# Minibinder variants against a bacterial TIGR04076 family protein

Target, a TIGR04076 family protein: MAGGGNVSDLVKITVLKKMVMDDIVETYAEKPIPVCNKFEEGAVFITDGRKVPEGFCTWAWADIFKDIIFVRNHMECIGTKGKKTQVASCTDGFRPVVFLIEPYEG

Starting binder: NEYFLDPNGDLEVIGGPGRQIAPDRITVSLRLQVKKSKEQLVQRVLDAFSGAGVDLKLTRRSEDADWIYKDIFAETEPVLN

This is the structural model for those sequences.
């Protein structure tokens, strides 16, 4: 960003959306499945990629870890408008959570 | 789905999700595609993960006419070094 010419080592993770795959749940789940209770939409986590932030689901962390590291290192992301940002999700097939992962200038 | 790891497209990540295998352990598994004359660019990936405390190691190397493919892997506690 415009904050002094150097890029940050920090990454901001925003919970964009919690989803439930209603048709898949209806067809295959043994019981009704509510949206993920591990995150609140709009929650923000700042990380340097070294430590799982307090309150961050470790399953989701593992799912998006490579994205965090690539964004931390300012690598270009395929398919995003910003090129330096990524949209990634956890791998829960019934109730995925979608994250925005972007450089943080602090 | 995939990243260009340099502006010219000489190095791409073409696979490799992370996976939690225990409460405090995950795997990192990547497949890299790099142009034959630019194989040293793979070090950018190794350095990126080493900077987060994860030392990836080569498990497989192959090539076709234009590209080198490297499978690299770690099991790690990326939250602690």
């Amino acid at each position: 960003m415009a904050g002094g010419g150097n890029v940050s080592d920090l990454v901001k993770i925003t919970v964009l959306k919690k989803m439930v795959m209603d048709d898949i749940v209806e067809t295959y789940a043994e019981k009704p499945i509510p949206v993920c209770n591990k995150f609140e939409e709009g929650a923000v986590f700042i990380t340097d990629g070294r430590k799982v932030p307090e309150g961050f689901c470790t399953w989701a962390w593992a799912d998006i870890f490579k994205d965090i590291i690539f964004v931390r290192n300012h690598m270009e992301c395929i398919g995003t408008k910003g090129k330096k940002t990524q949209v990634a999700s956890c791998t829960d097939g019934f109730r995925p959570v979608v994250f925005l992962i972007e450089p943080y200038e602090g | 789905n995939e990243y260009f790891l340099d502006p010219n497209g000489d190095l791409e990540v073409i696979g490799g999700p992370g996976r939690q295998i225990a409460p405090d352990r995950i795997t990192v598994s990547l497949r890299l595609q790099v142009k034959k004359s630019k194989e040293q660019l793979v070090q950018r990936v190794l350095d990126a993960f080493s900077g987060a405390g994860v030392d990836l190691k080569l498990t497989r190397r192959s090539e076709d006419a234009d590209w080198i493919y490297k499978d690299i892997f770690a099991e790690t506690e990326p939250v602690l070094n």

All structures and binding changes here are computed predictions, not measurements.

## The strands and the helix

How should P17S rank against the starting design? Binder P17, on strand 2, only grazes target K66.

Prediction: Far above it. S17 also just grazes K66, but binder N1, Y3 and F4 gain contacts with target V87, M75 and E76, respectively. Removing a rigid proline may let the sheet settle better. This mutant becomes the template, the best design so far, on which further swaps are made.

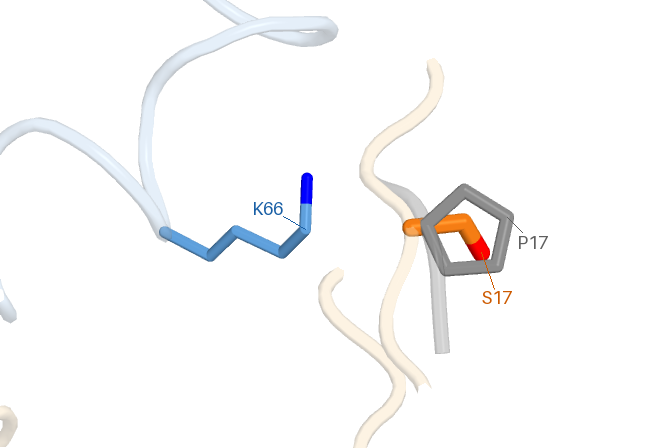
P17S beside target K66, with the old side chain gray, the new one orange and target residues blue. In every panel, a dashed line is a polar contact in that particular model; the text counts only contacts that most of the models share.

What is the likely effect of E2H+F49S? Binder E2 pairs its backbone with target I78 and rests against it, while helix residue F49 lies against target F65, K66, I69 and F70.

Prediction: Likely a large loss in binding. The mutant cannot be placed reliably on the target. Taking an aromatic ring off a hydrophobic patch is a plausible cause, though either swap could contribute.

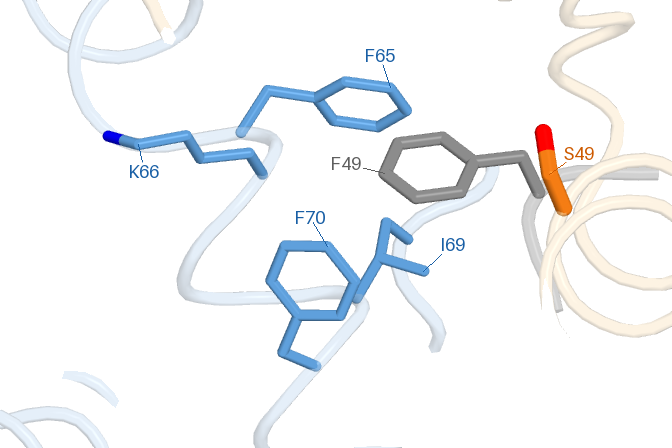
F49S, laid onto the template's pose, with target F65, K66, I69 and F70.

If the binder carried E2K, reversing the charge beside target I78, would it bind more strongly?

Prediction: No, binding would stay about the same. K2 only brushes target C77, I78 and Q86, and binder N1 loses its contacts with target D67, Q86 and V87. These interactions at the chain's tip seem dispensable.

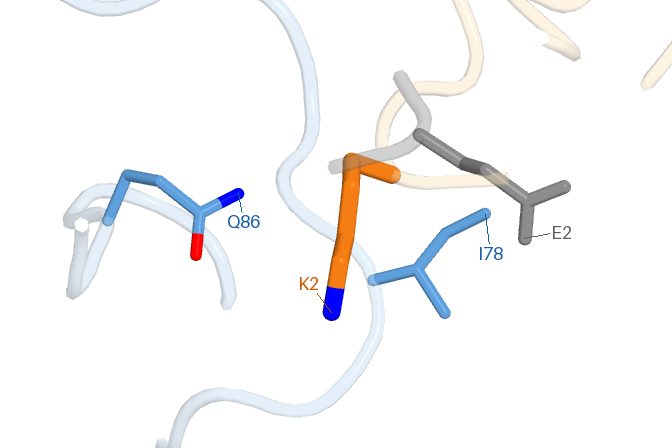
E2K with target I78 and Q86.

Where should L5Y+A48T rank against the template? Binder L5, in a loop, touches target M75, and A48, on the helix, touches target N73.

Prediction: Far below it. Both new residues keep those partners, and binder N1 loses its hydrogen bond to target D67. The contacts neither explain so large a drop nor single out one swap.

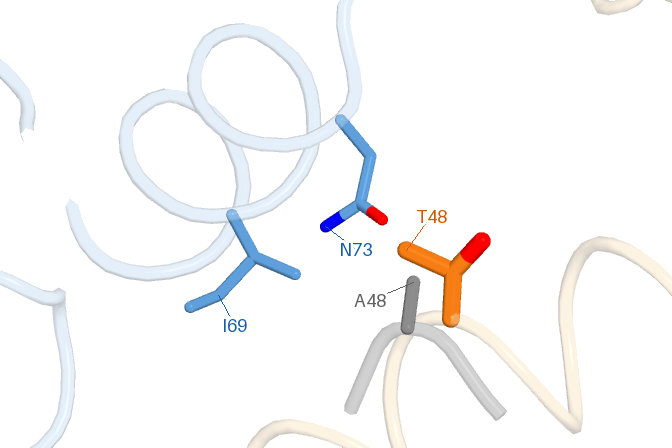
A48T with target I69 and N73.

What is A48F likely to do, replacing the binder's small methyl group against target N73 with a ring?

Prediction: Likely a gain in binding. F48 keeps N73 and also reaches target M75, although binder V79 loses touch with target K51. Methionine packs well against aromatic rings, which may explain the gain. A48F joins the template.

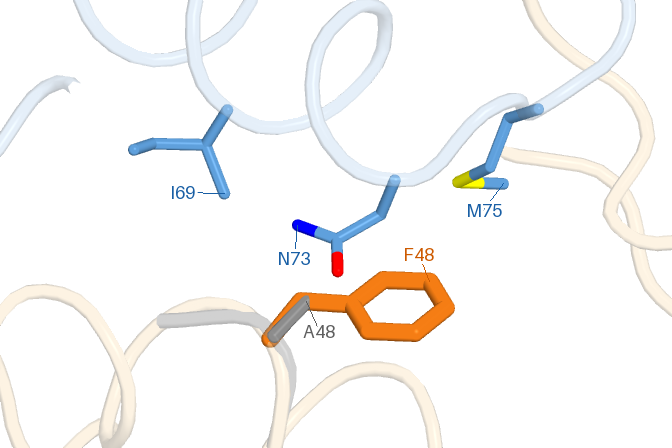
A48F with target I69, N73 and M75.

## The tail and the face against the target's helix

Would L80H strengthen binding? L80, in the binder's tail, nestles against target V52, T58 and W61.

Prediction: No, it would weaken greatly. H80 finds no stable partner, the binder shifts, and its N1 loses contact with target D67, Q86 and V87. The more polar histidine may favor a different, poorer placement of the binder.

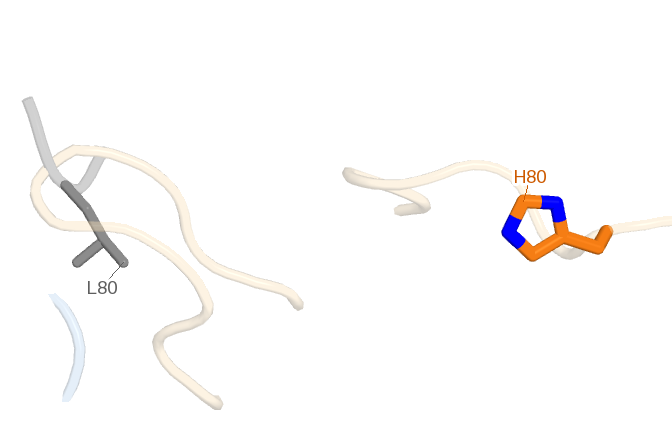
L80H, with the old binder laid onto the new pose.

How should G18I rank against the template? Binder G18, on strand 2, makes only faint contact with target A62 and D63.

Prediction: Far below it. No trustworthy bound arrangement emerges. Glycine has no side chain, so a branched isoleucine may be too bulky where this strand passes the target's helix.

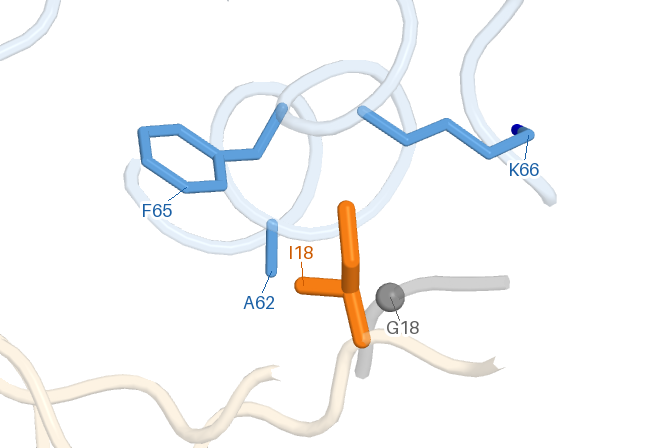
G18I with target A62, F65 and K66.

What is the likely effect of L80I, which puts an isomer in place of the binder leucine touching target V52, T58 and W61?

Prediction: Likely no real change, so the template keeps L80. I80 merely skims target K51. Since losing the leucine's packing costs little here, the histidine's penalty probably has another source, such as its polarity or the accompanying shift.

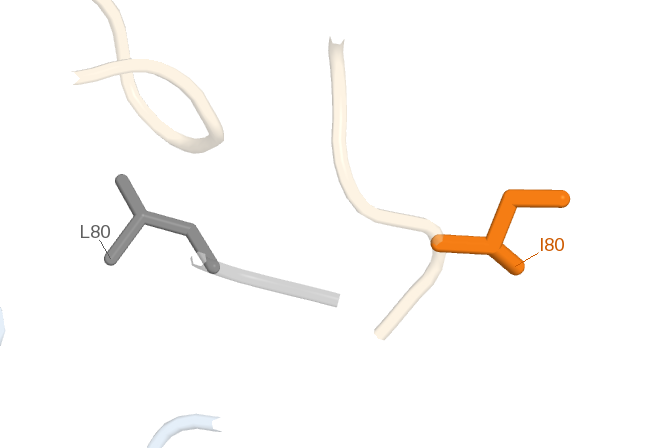
L80I, with the old binder superimposed on the new pose.

If the binder carried F48H+F49L, would binding get stronger? Its F48 touches target N73 and M75, and its F49 covers target F65, K66, I69 and F70.

Prediction: No, it would weaken sharply. The complex cannot be modelled with confidence. A polar ring and a smaller aliphatic side chain probably cover this largely hydrophobic surface poorly, but their effects cannot be separated.

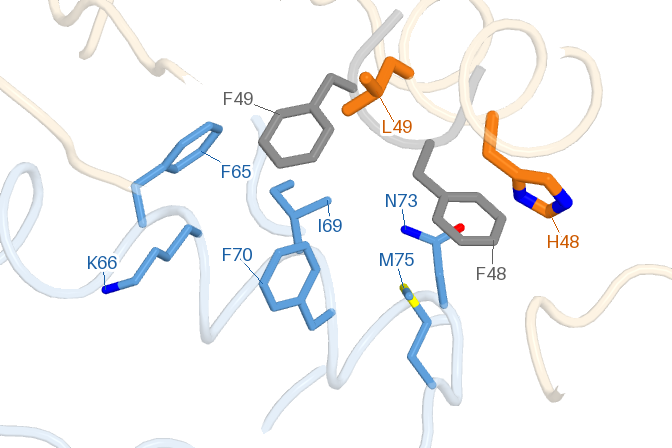
F48H+F49L with target F65, K66, I69, F70, N73 and M75.

## Strand 1 and the neighboring sheet

Where should F4L rank against the template? Binder F4 forms a backbone hydrogen bond with target E76 and leans on target E76 and I78.

Prediction: Level with it. L4 preserves all of this, suggesting that the ring is unnecessary. Elsewhere, binder V79 regains target K51, while binder N1 loses its hydrogen bond to target D67. The template keeps F4.

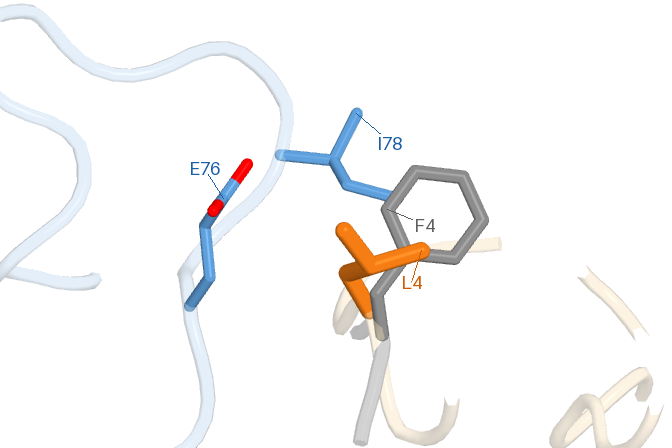
F4L with target E76 and I78.

What is E2G+Y3F likely to do? Binder E2 has backbone pairing and packing with target I78. Binder Y3 hydrogen-bonds to target D67 and sits among D67, F70, M75, C77 and Q86.

Prediction: Likely no real change, and neither swap is kept. G2 retains the backbone bond, and F3 retains the ring's packing. Binder positions 1 and 3 both lose hydrogen bonds to target D67, and binder F4 stops packing against target E76. The ring at position 3 appears to matter more than its hydroxyl.

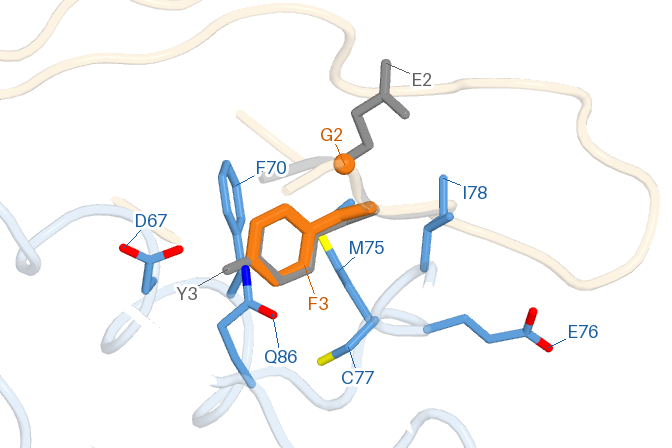
E2G+Y3F with target D67, F70, M75, E76, C77, I78 and Q86.

Would E2G+I26M make binding stronger? Binder E2 lies along target I78, and I26, on strand 3, touches target A62 and F65.

Prediction: Yes, it would. G2 keeps the backbone bond, while M26 holds A62 and F65 and extends to target W61. Binder Y3 gains a hydrogen bond to target Q86, and binder L80 loses target T58. The longer, flexible methionine may fit this hydrophobic surface better, although neither swap is tested alone. Both enter the template.

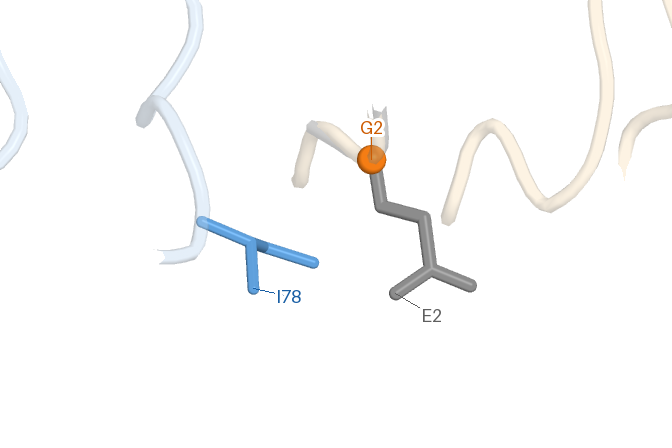
E2G with target I78.

How should F4R rank against the template? It places a positive charge where the binder's ring meets target E76 and I78.

Prediction: Level with it, so F4 stays. R4 keeps the backbone bond and packing and adds a salt bridge to E76. However, it also approaches positively charged target K83, and binder E12 loses contact with target I78. These effects may cancel.

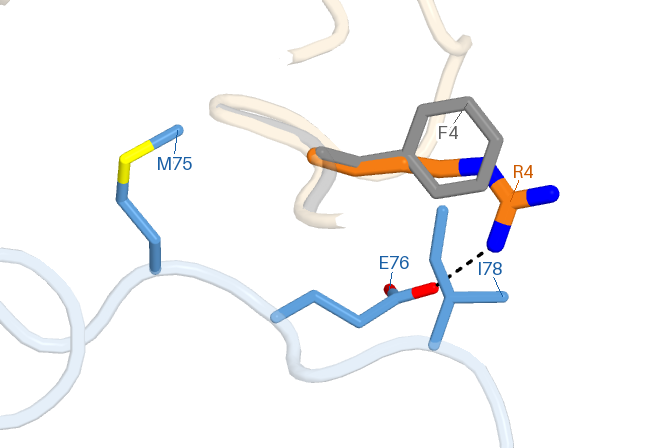
F4R with target M75, E76 and I78.

## The helix, the tail and the aromatic contacts

What is the likely effect of G51D+P78I? The backbone of binder G51, on the helix, hydrogen-bonds to target R50, while binder P78, in the tail, lightly brushes target V52 and W61.

Prediction: Likely a gain in binding. D51 keeps the backbone bond, and the binder's new I78 rests on target T58, though binder Y3 loses its hydrogen bond to target Q86. A negative charge near R50 could help, as could freeing the tail from proline. Both swaps are carried forward.

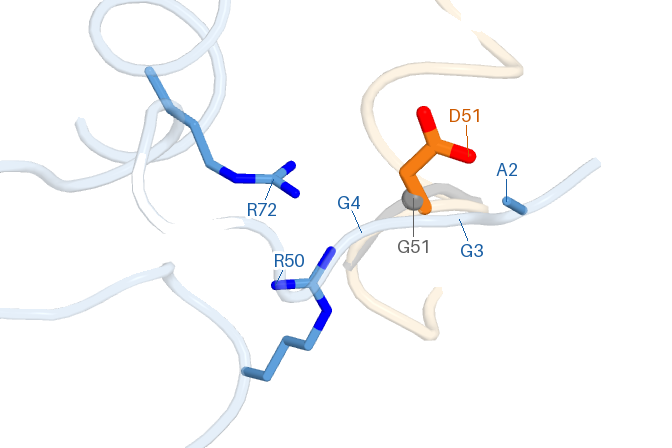
G51D with target A2, G3, G4, R50 and R72.

If the binder carried I78S, trading the isoleucine on target T58 for a small polar residue, would binding get stronger?

Prediction: No, it would stay about the same, and the template is unchanged. S78 only grazes target R50 and K51. Binder V79 moves from target K51 to F65, binder L80 picks up target T58, and binder Y3 regains its bond to target Q86. The tail seems able to compensate, so the preceding gain probably does not depend on isoleucine itself.

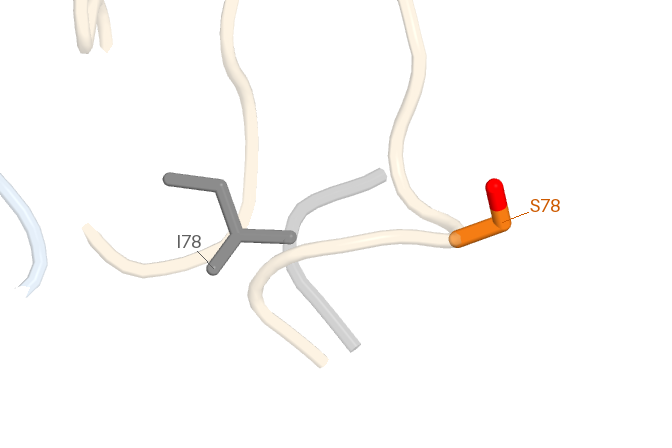
I78S, with the old binder laid onto the new pose.

Where should Y3F+F49E rank against the template? Binder Y3 hydrogen-bonds to target D67 and touches D67, F70, M75, C77 and Q86. Binder F49 covers target F65, K66, I69 and F70.

Prediction: Below it. E49 retains only target I69, and F3 is left with a backbone hydrogen bond to target I78. Because Y3F is tolerated alongside E2G, a charge on the hydrophobic patch is the likelier cause, though F49E is not tested alone.

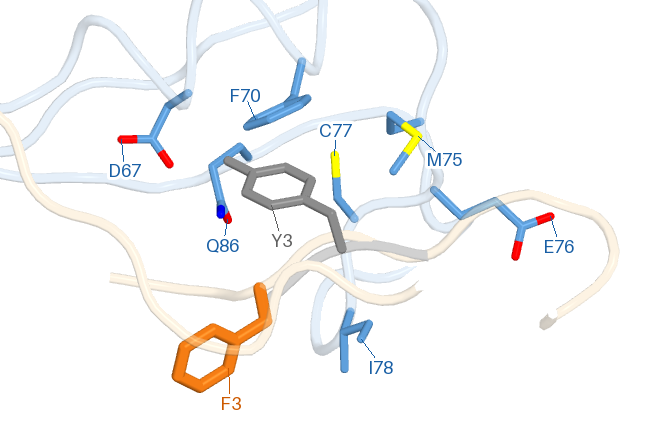
Y3F with target D67, F70, M75, E76, C77, I78 and Q86.

## What this target wants from a binder

The best design carries E2G+P17S+I26M+A48F+G51D+P78I. It is predicted to bind far better than the start, with a confidently modelled interface.

Its sequence: NGYFLDPNGDLEVIGGSGRQIAPDRMTVSLRLQVKKSKEQLVQRVLDFFSDAGVDLKLTRRSEDADWIYKDIFAETEIVLN

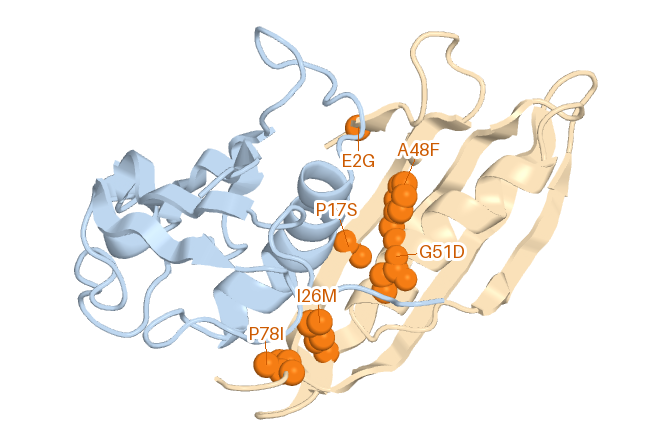
The final complex, with the target pale blue, the binder pale orange and side chains that differ from the start as orange spheres.

The predictions favor hydrophobic cover for target F65, I69, F70 and M75. Binder F49 appears central, since every mutant replacing it fares worse, though each carries a second swap. Phenylalanine at binder position 48 extends the cover, an aromatic ring suits position 3, and methionine at 26, introduced with G2, fits against target A62 and F65. Binder Q20, never varied, supplies hydrogen bonds to target T58 and W59.

Binder positions 2 and 4 pair with target I78 and E76 through the backbone and accept varied side chains. Serine is strongly favored over proline at binder position 17. With D51 present, position 78 takes either isoleucine or serine, while position 80 suits leucine or isoleucine.

The predictions argue against bulk at binder position 18, histidine at 80, the pair L5Y+A48T, and smaller or charged replacements for F49.